# Fitting a minibinder to SsrA-binding protein

How does a helix grip a surface built largely from strands and loops? This site on SsrA-binding protein from *Methylobacterium nodulans* mixes aromatic rings, charged side chains and exposed backbone. A binder must cover the greasy parts while compensating any polar groups it cuts off from water.

The structures and binding outcomes described here are all computer predictions, and none was measured in an experiment.

The target sequence: MARKPDPGRRIVADNRKARFNYEITDTVEAGIALTGTEVKSLRGGKATIGEAYAGPSGDEFFLFNAYIPEYLEANRFNHETKRPRRLLLHRRQINKFLGATQREGYTVIPLKIYFNERGRAKVELGLGRGKKLHDKRETAKERDWQRDRARLLRDKG

The starting minibinder, 86 residues long: DAEKELIEAQREFKKLLKKDPKLRKEFDKVAKKQGIDPDYLKKEDNGGDVAQAANHLFQQMGNLSPEILQTLHEFISAYMRYLRSQ

The two are predicted to dock like this:
Amino acid sequence: MARKPDPGRRIVADNRKARFNYEITDTVEAGIALTGTEVKSLRGGKATIGEAYAGPSGDEFFLFNAYIPEYLEANRFNHETKRPRRLLLHRRQINKFLGATQREGYTVIPLKIYFNERGRAKVELGLGRGKKLHDKRETAKERDWQRDRARLLRDKG
Amino acid sequence: DAEKELIEAQREFKKLLKKDPKLRKEFDKVAKKQGIDPDYLKKEDNGGDVAQAANHLFQQMGNLSPEILQTLHEFISAYMRYLRSQ
Repeated sequence: MARKPDPGRRIVADNRKARFNYEITDTVEAGIALTGTEVKSLRGGKATIGEAYAGPSGDEFFLFNAYIPEYLEANRFNHETKRPRRLLLHRRQINKFLGATQREGYTVIPLKIYFNERGRAKVELGLGRGKKLHDKRETAKERDWQRDRARLLRDKG
Repeated sequence: DAEKELIEAQREFKKLLKKDPKLRKEFDKVAKKQGIDPDYLKKEDNGGDVAQAANHLFQQMGNLSPEILQTLHEFISAYMRYLRSQ
């Protein structure tokens, strides 16, 4: 029996492949600065976060490549669907992220966008290390090298 | 396709590293910690490892020039599209 979702929390984007690509060891909730049309769009639909990434710009942290569909009832004053969006973090959280990325080699990964129980839009950010691309690439490359080497060494002379 | 776009974006990032010694030094620190082949500049296909290191570098450096930022954004974006396509 599927558990009924918490009525005060509504997920509107989920980076389903994040844990496939990264080992996530910690998460933090951030606010996100949205326009009125973006809020209206998310109230009636979903966003796409699978190509998103996060990082600093000046003194602030931004979410890049998150796609929020245009709000269909707004004709001329709509948001740019993939515009960079400011993340709202307490100074303590920003310092934690900078320390983790600089000293411990973690990467900040956007995991989810959701509305909390007060109706405010939030982003869940993960701290993780890359794990899959390197391993998958090395395995395939090693297999190709083994085939090529065997062919070259298979000498009739 | 997404792998071709990643390789092309990686080429542009490598050009930037070759002409910017300060950026190259900082990138090499990240790359070494992540176990990237020291000869990565000579390879055409790094399997996404260079892109992951570039994302890490981006998250460490908040005051990059507009040229560096543009190249990084294009490279990281291509990488994220590649990861999604897998």

Each candidate was made from, and compared with, the baseline, meaning the best design up to that point. Edits always refer to the binder.

## 1. G48K and H56A

With G48K in a loop and H56A in helix 3, this candidate was expected to be a much weaker binder. The binder's His56 had hydrogen-bonded to the backbone of target Thr101 and Tyr106, which an alanine side chain cannot do, while its Gly48 had only grazed target Leu133. No reliable pose emerged. Lost hydrogen bonds or lost loop flexibility could be responsible.

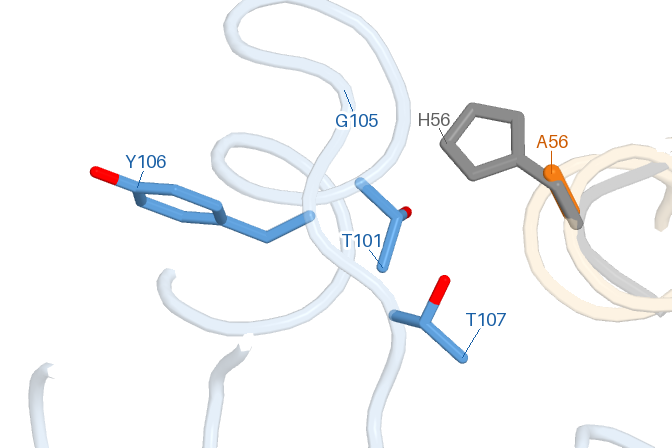
H56A laid onto the earlier pose near target Thr101, Gly105 and Tyr106, with the old side chain gray, the new one orange and target residues blue. These views use one predicted model apiece and draw its polar contacts as dashes; only those that persist from model to model count as bonds in the text.

## 2. K33R and F58R

Pairing K33R in helix 2 with F58R in helix 3 was predicted to give a far weaker binder. Binder Phe58 had rested against target Tyr53, Gly55 and Phe64, whereas binder Lys33 scarcely reached target Gln102. Putting a charge on that aromatic patch probably hurt, though the candidate could not be placed with confidence.

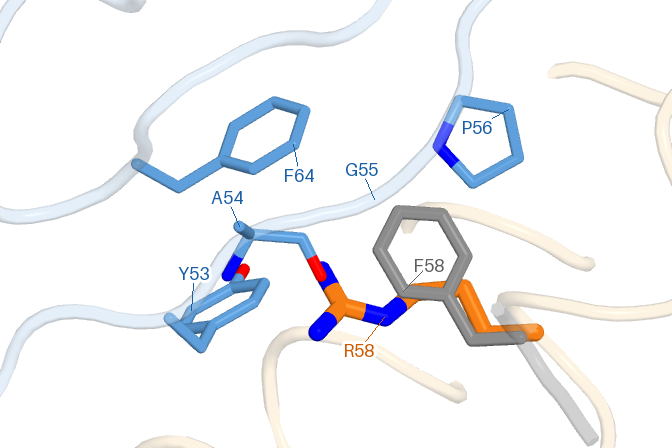
F58R laid onto the earlier pose, beside target Tyr53, Gly55 and Phe64.

## 3. Q59E and M61R

Q59E in helix 3 and M61R in the next loop made for a much weaker predicted binder. Binder Gln59 had hydrogen-bonded to the backbone of target Ala54 and Val108, and binder Met61 had brushed target Pro56. Glutamate lacks glutamine's hydrogen-bond donor, which may explain why no convincing complex formed, although the arginine could also have contributed.

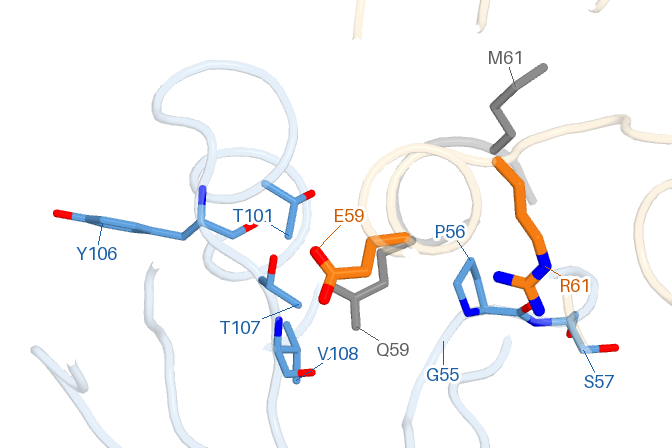
Q59E and M61R laid onto the earlier pose, near target Pro56, Thr107 and Val108.

## 4. D49P and L83Y

The candidate carrying D49P in helix 3 and L83Y in helix 4 was expected to bind far more weakly. Binder Leu83 had nestled against target Asn21 and Leu133, with binder Asp49 at the fringe of the interface. Proline can disturb a helix and tyrosine needs more room than leucine, but without a dependable pose the cause stayed open.

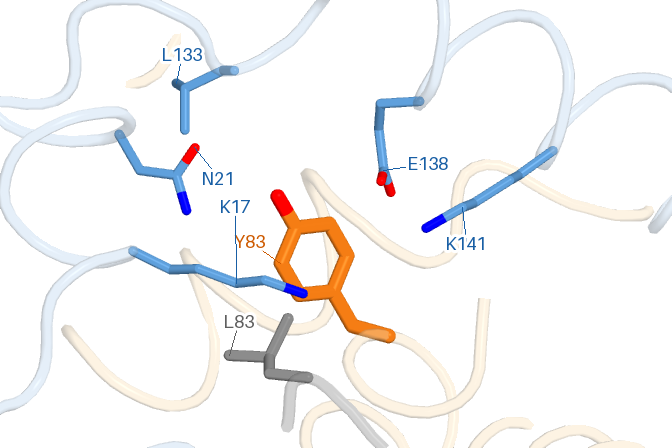
L83Y among target Lys17, Asn21 and Leu133.

## 5. K33L and R84N

K33L in helix 2, together with R84N in helix 4, was expected to make a stronger binder. Binder Asn84 gave up arginine's salt bridge with target Glu51 but still lay against that residue, added contact with target Gly50 and kept its backbone hydrogen bond to target Lys17. Binder Leu33 only skimmed target Gly105. A compact side chain at 84 may suit this target loop, though neither edit was tried alone. Both entered the baseline.

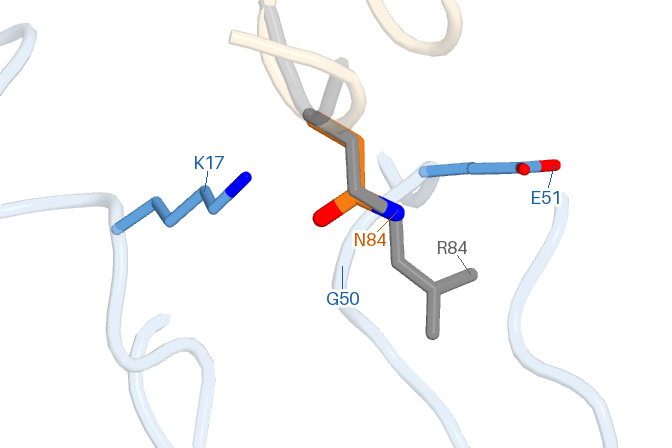
R84N near target Lys17, Gly50 and Glu51, with the old binder laid onto the new pose.

## 6. D37E and F58V

Combining the loop edit D37E with F58V gave a much weaker predicted binder. Its position on the target was uncertain. Binder Asp37 had made no lasting contact, so suspicion fell on the valine, which is hydrophobic but probably too short to span target Tyr53 and Phe64.

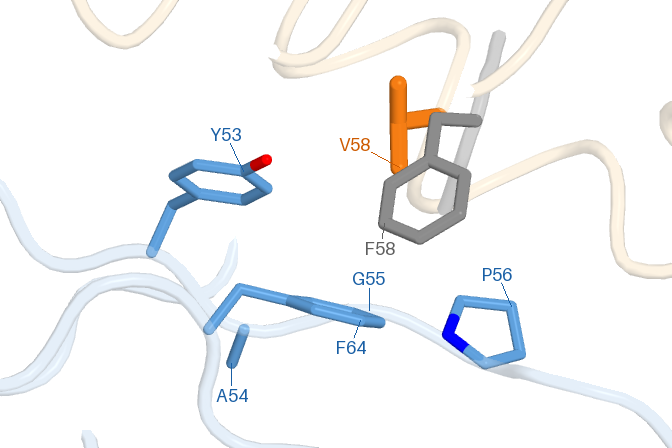
F58V facing target Tyr53, Gly55 and Phe64.

## 7. L33R and F58R

With L33R and F58R, the expectation was a weaker binder. Both arginines hydrogen-bonded to target backbone, Arg33 at Gln102 and Arg58 at Pro56. Binder Arg58 still met target Phe64 but no longer covered Tyr53 or Gly55, and the binder's His73, Met80 and Asn84 also lost packing. The new polar bonds apparently did not repay the looser fit.

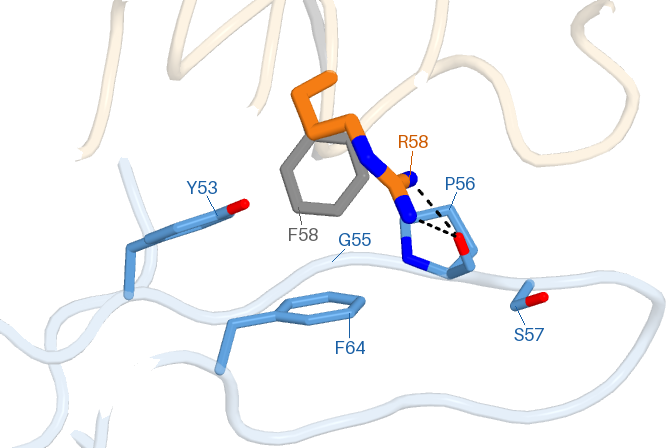
F58R near target Tyr53, Pro56 and Phe64, with the old binder laid onto the new pose.

## 8. I76V and Q86T

I76V in helix 4 and Q86T at the C-terminus left predicted binding about the same. Binder Val76, a carbon smaller than isoleucine, still leaned on target Tyr53. Binder Thr86 lost the backbone hydrogen bond to target Lys17 and merely brushed it, suggesting that this terminal bond mattered little. Neither edit was kept.

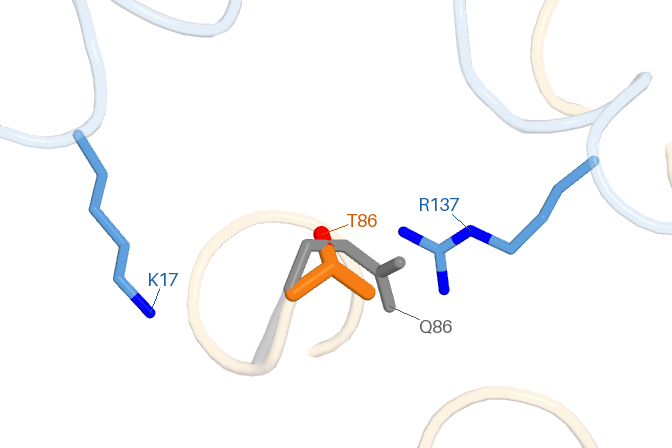
Q86T with target Lys17 and Arg137.

## 9. L33K and G62P

A candidate with L33K and the loop edit G62P was expected to be a comparable binder. Binder Pro62 settled against target Pro56 and Gly58, with a main-chain hydrogen bond to the latter, where glycine had made only glancing contact. Binder Lys33 grazed target Gln102, and binder His56 gained contact with target Thr107. The added contacts brought no net benefit, and the baseline stood.

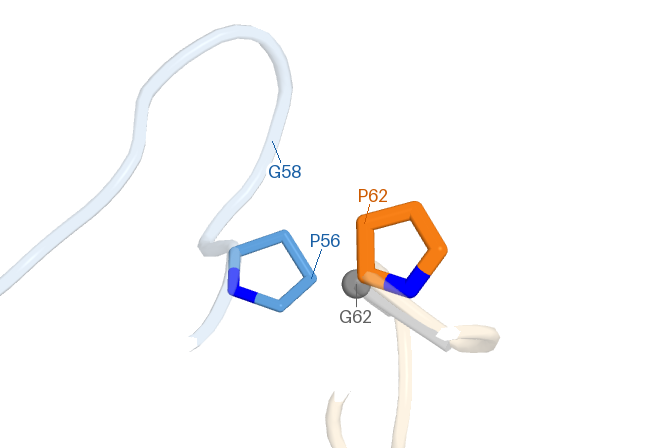
G62P beside target Pro56 and Gly58.

## 10. K43Y and I76R

K43Y in a loop and I76R in helix 4 were predicted to produce a far weaker binder. No trustworthy pose was found. Binder Lys43 had lacked a steady partner, while binder Ile76 had sat against target Tyr53. Since valine had been tolerated at 76, a long, charged side chain there seemed the likelier problem.

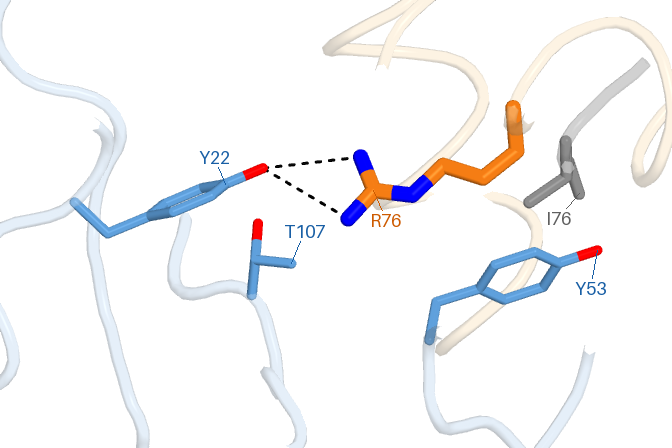
I76R near target Tyr22, Tyr53 and Thr107.

## 11. F58I and R81K

For F58I with R81K in helix 4, the prediction was a much weaker binder. The complex was too uncertain to read new contacts from. Isoleucine, like valine, probably could not reproduce the fit of a flat ring against target Tyr53, Gly55 and Phe64. Replacing binder Arg81, which had lain along target Glu51, may have added to the cost.

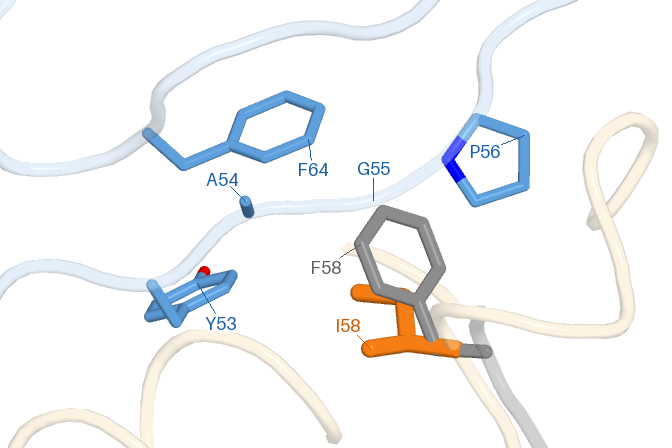
F58I with target Tyr53, Gly55 and Phe64.

## 12. N55L and Q86K

Introducing N55L in helix 3 and Q86K at the C-terminus was expected to yield a stronger binder. Binder Leu55 fitted against target Tyr53 and Thr107, which asparagine had hardly reached. Nearby, binder Gln52 gained hydrogen bonds to target Tyr22 and Thr107, while binder Gln59 lost its packing on Thr107. Binder Lys86 touched target Lys17 and Lys132 only lightly. Better nonpolar coverage at 55 was a plausible explanation, and both edits were carried forward.

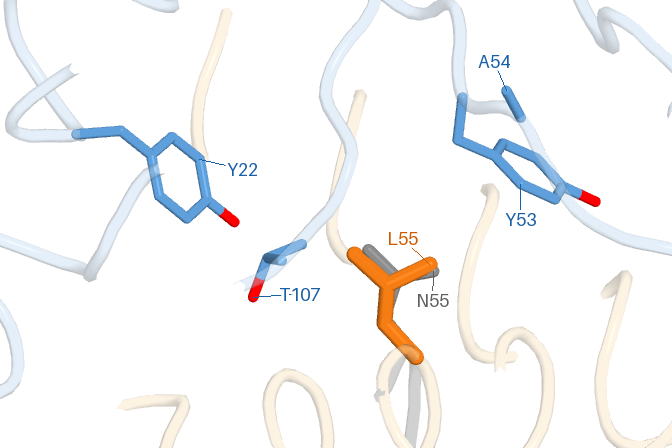
N55L among target Tyr22, Tyr53 and Thr107.

## 13. H73D and K86R

H73D in helix 4 plus K86R gave a candidate expected to bind much more weakly. Binder Asp73 kept the hydrogen bond to target Tyr53 but lost histidine's packing against that ring and Phe64. Binder Arg86 bonded to target Lys17 and Asn21, yet approached the like charge of target Arg143. The pose shifted, and binder His56 lost its hold on target Tyr106. Poorer packing and repulsion may both have mattered.

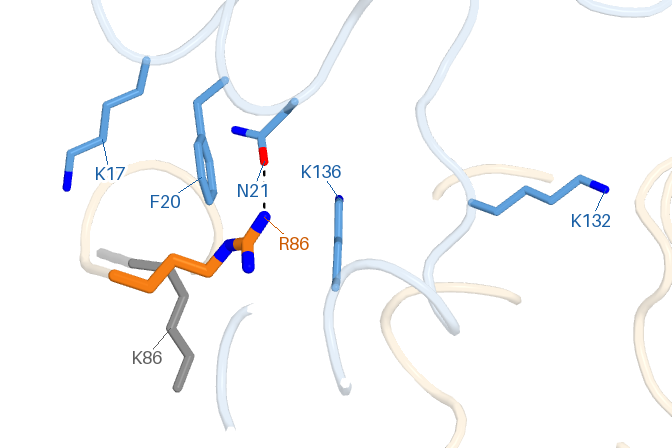
K86R near target Lys17, Asn21 and Lys132.

## 14. L55F and F58Q

The helix 3 edits L55F and F58Q were expected to make a far weaker binder. Binder Phe55 retained leucine's contacts and also reached target Ile109. Binder Gln58 hydrogen-bonded to the backbone of target Pro56 but abandoned Tyr53, Gly55 and Phe64. As with arginine, a polar bond looked like a poor trade for covering that patch.

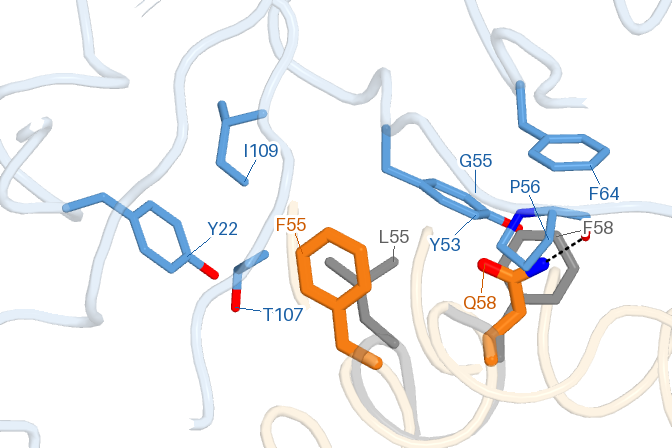
L55F and F58Q with target Tyr53, Pro56, Phe64 and Ile109.

## 15. D49H and Q59R

With D49H and Q59R, both in helix 3, predicted binding was much weaker. No credible pose remained. Binder Asp49 had only skirted target Leu133, whereas binder Gln59 had bridged the backbone of target Ala54 and Val108. Arginine can donate hydrogen bonds, but it is longer and lacks glutamine's acceptor, so it probably could not rebuild that bridge.

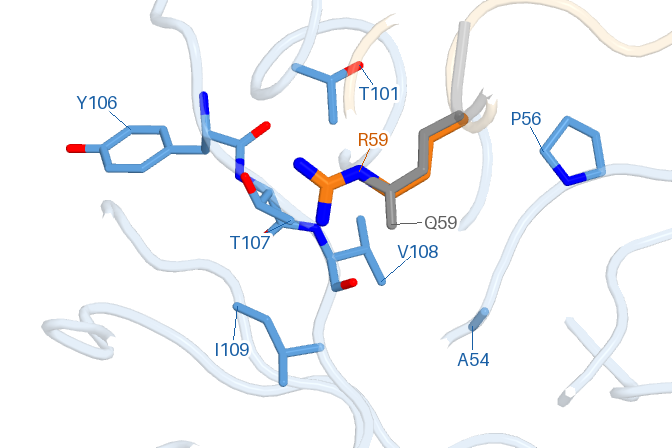
Q59R laid onto the earlier pose, near target Ala54, Thr107 and Val108.

## 16. M80R and N84E

Editing helix 4 with M80R and N84E produced a far weaker predicted binder. Binder Arg80 traded methionine's contact with target Tyr53 for a hydrogen bond to the backbone of target Gly50. Binder Glu84 lost its bond to target Lys17 and its contact with target Glu51, perhaps because the acids repelled each other. The pose moved, and binder Leu83 slipped off target Asn21.

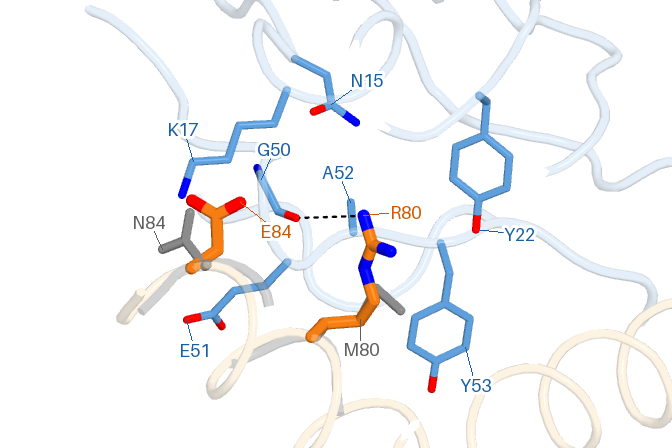
M80R and N84E near target Lys17, Gly50, Glu51 and Tyr53, with the old binder laid onto the new pose.

## 17. H56V and L69R

The candidate with H56V in helix 3 and L69R in helix 4 was expected to be a stronger binder. Binder Val56 gave up histidine's hydrogen bonds but stayed against target Gly105, whose backbone gained a bond from binder Gln34. Where leucine had lacked a steady contact, binder Arg69 hydrogen-bonded to the backbone of target Pro56 and lay along Ser57.

These gains seemingly outweighed the losses, which included binder His73's contact with target Phe64. The result also suggested that missing histidine bonds alone did not explain candidate 1. Both edits joined the baseline.

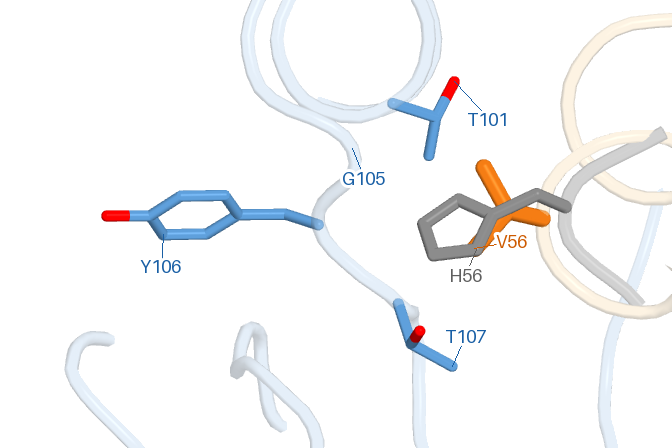
H56V beside target Gly105, Tyr106 and Thr107.

## 18. N46D and L55F

N46D in a loop and L55F in helix 3 were predicted to give a binder of similar strength. Binder position 46 made no steady contact either way. Binder Phe55 again reached target Ile109, while binder Gln59 gained contact with target Thr101 but lost its bond to target Val108. This tolerance of Phe55 pointed to F58Q as the main liability in candidate 14. The baseline was unchanged.

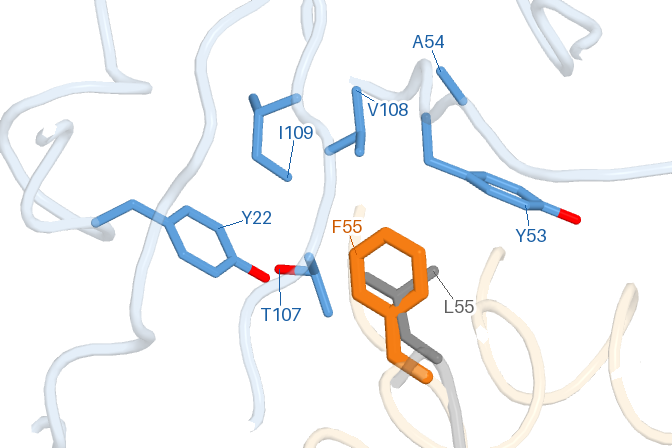
L55F among target Tyr53, Thr107 and Ile109.

## What this target wants from a binder

Candidate 17 was the best overall, and was expected to be a much stronger binder than the start. It carried K33L, N55L, H56V, L69R, R84N and Q86K.

Its sequence: DAEKELIEAQREFKKLLKKDPKLRKEFDKVAKLQGIDPDYLKKEDNGGDVAQAALVLFQQMGNLSPEIRQTLHEFISAYMRYLNSK

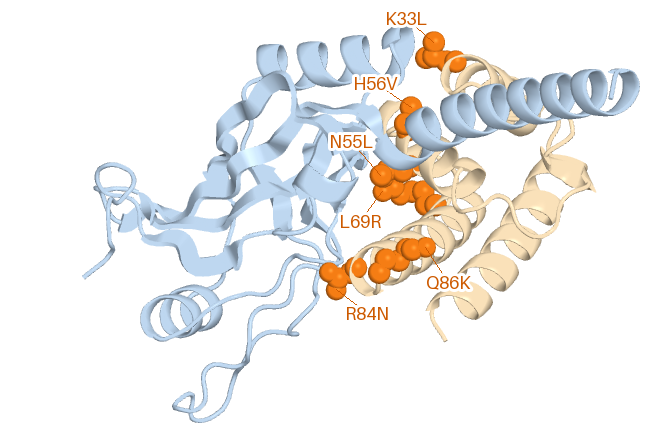
The final complex, with the target pale blue, the binder pale orange and side chains that differ from the start shown as orange spheres.

The predictions favored an interface carried by helices 3 and 4, with largely nonpolar cover around target Tyr53. On the binder, that meant phenylalanine at 58, leucine or phenylalanine at 55, isoleucine or valine at 76, methionine at 80, and a histidine at 73 that both packed and hydrogen-bonded.

Around this core, they favored polar side chains that reached the target's backbone, notably binder Gln59, along with Gln34, Gln60 and Arg69. Compact residues suited the target's loops, with binder Val56 beside Gly105 and binder Asn84 beside Gly50 and Glu51.

Because edits came in pairs, the warnings about single positions are inferences. The predictions argued most consistently against replacing binder Phe58 or Gln59, and also against arginine at 76 or 80 and acids at 73 or 84. A new hydrogen bond was no reason to uncover target Tyr53: every candidate that made that trade was expected to be a weaker binder.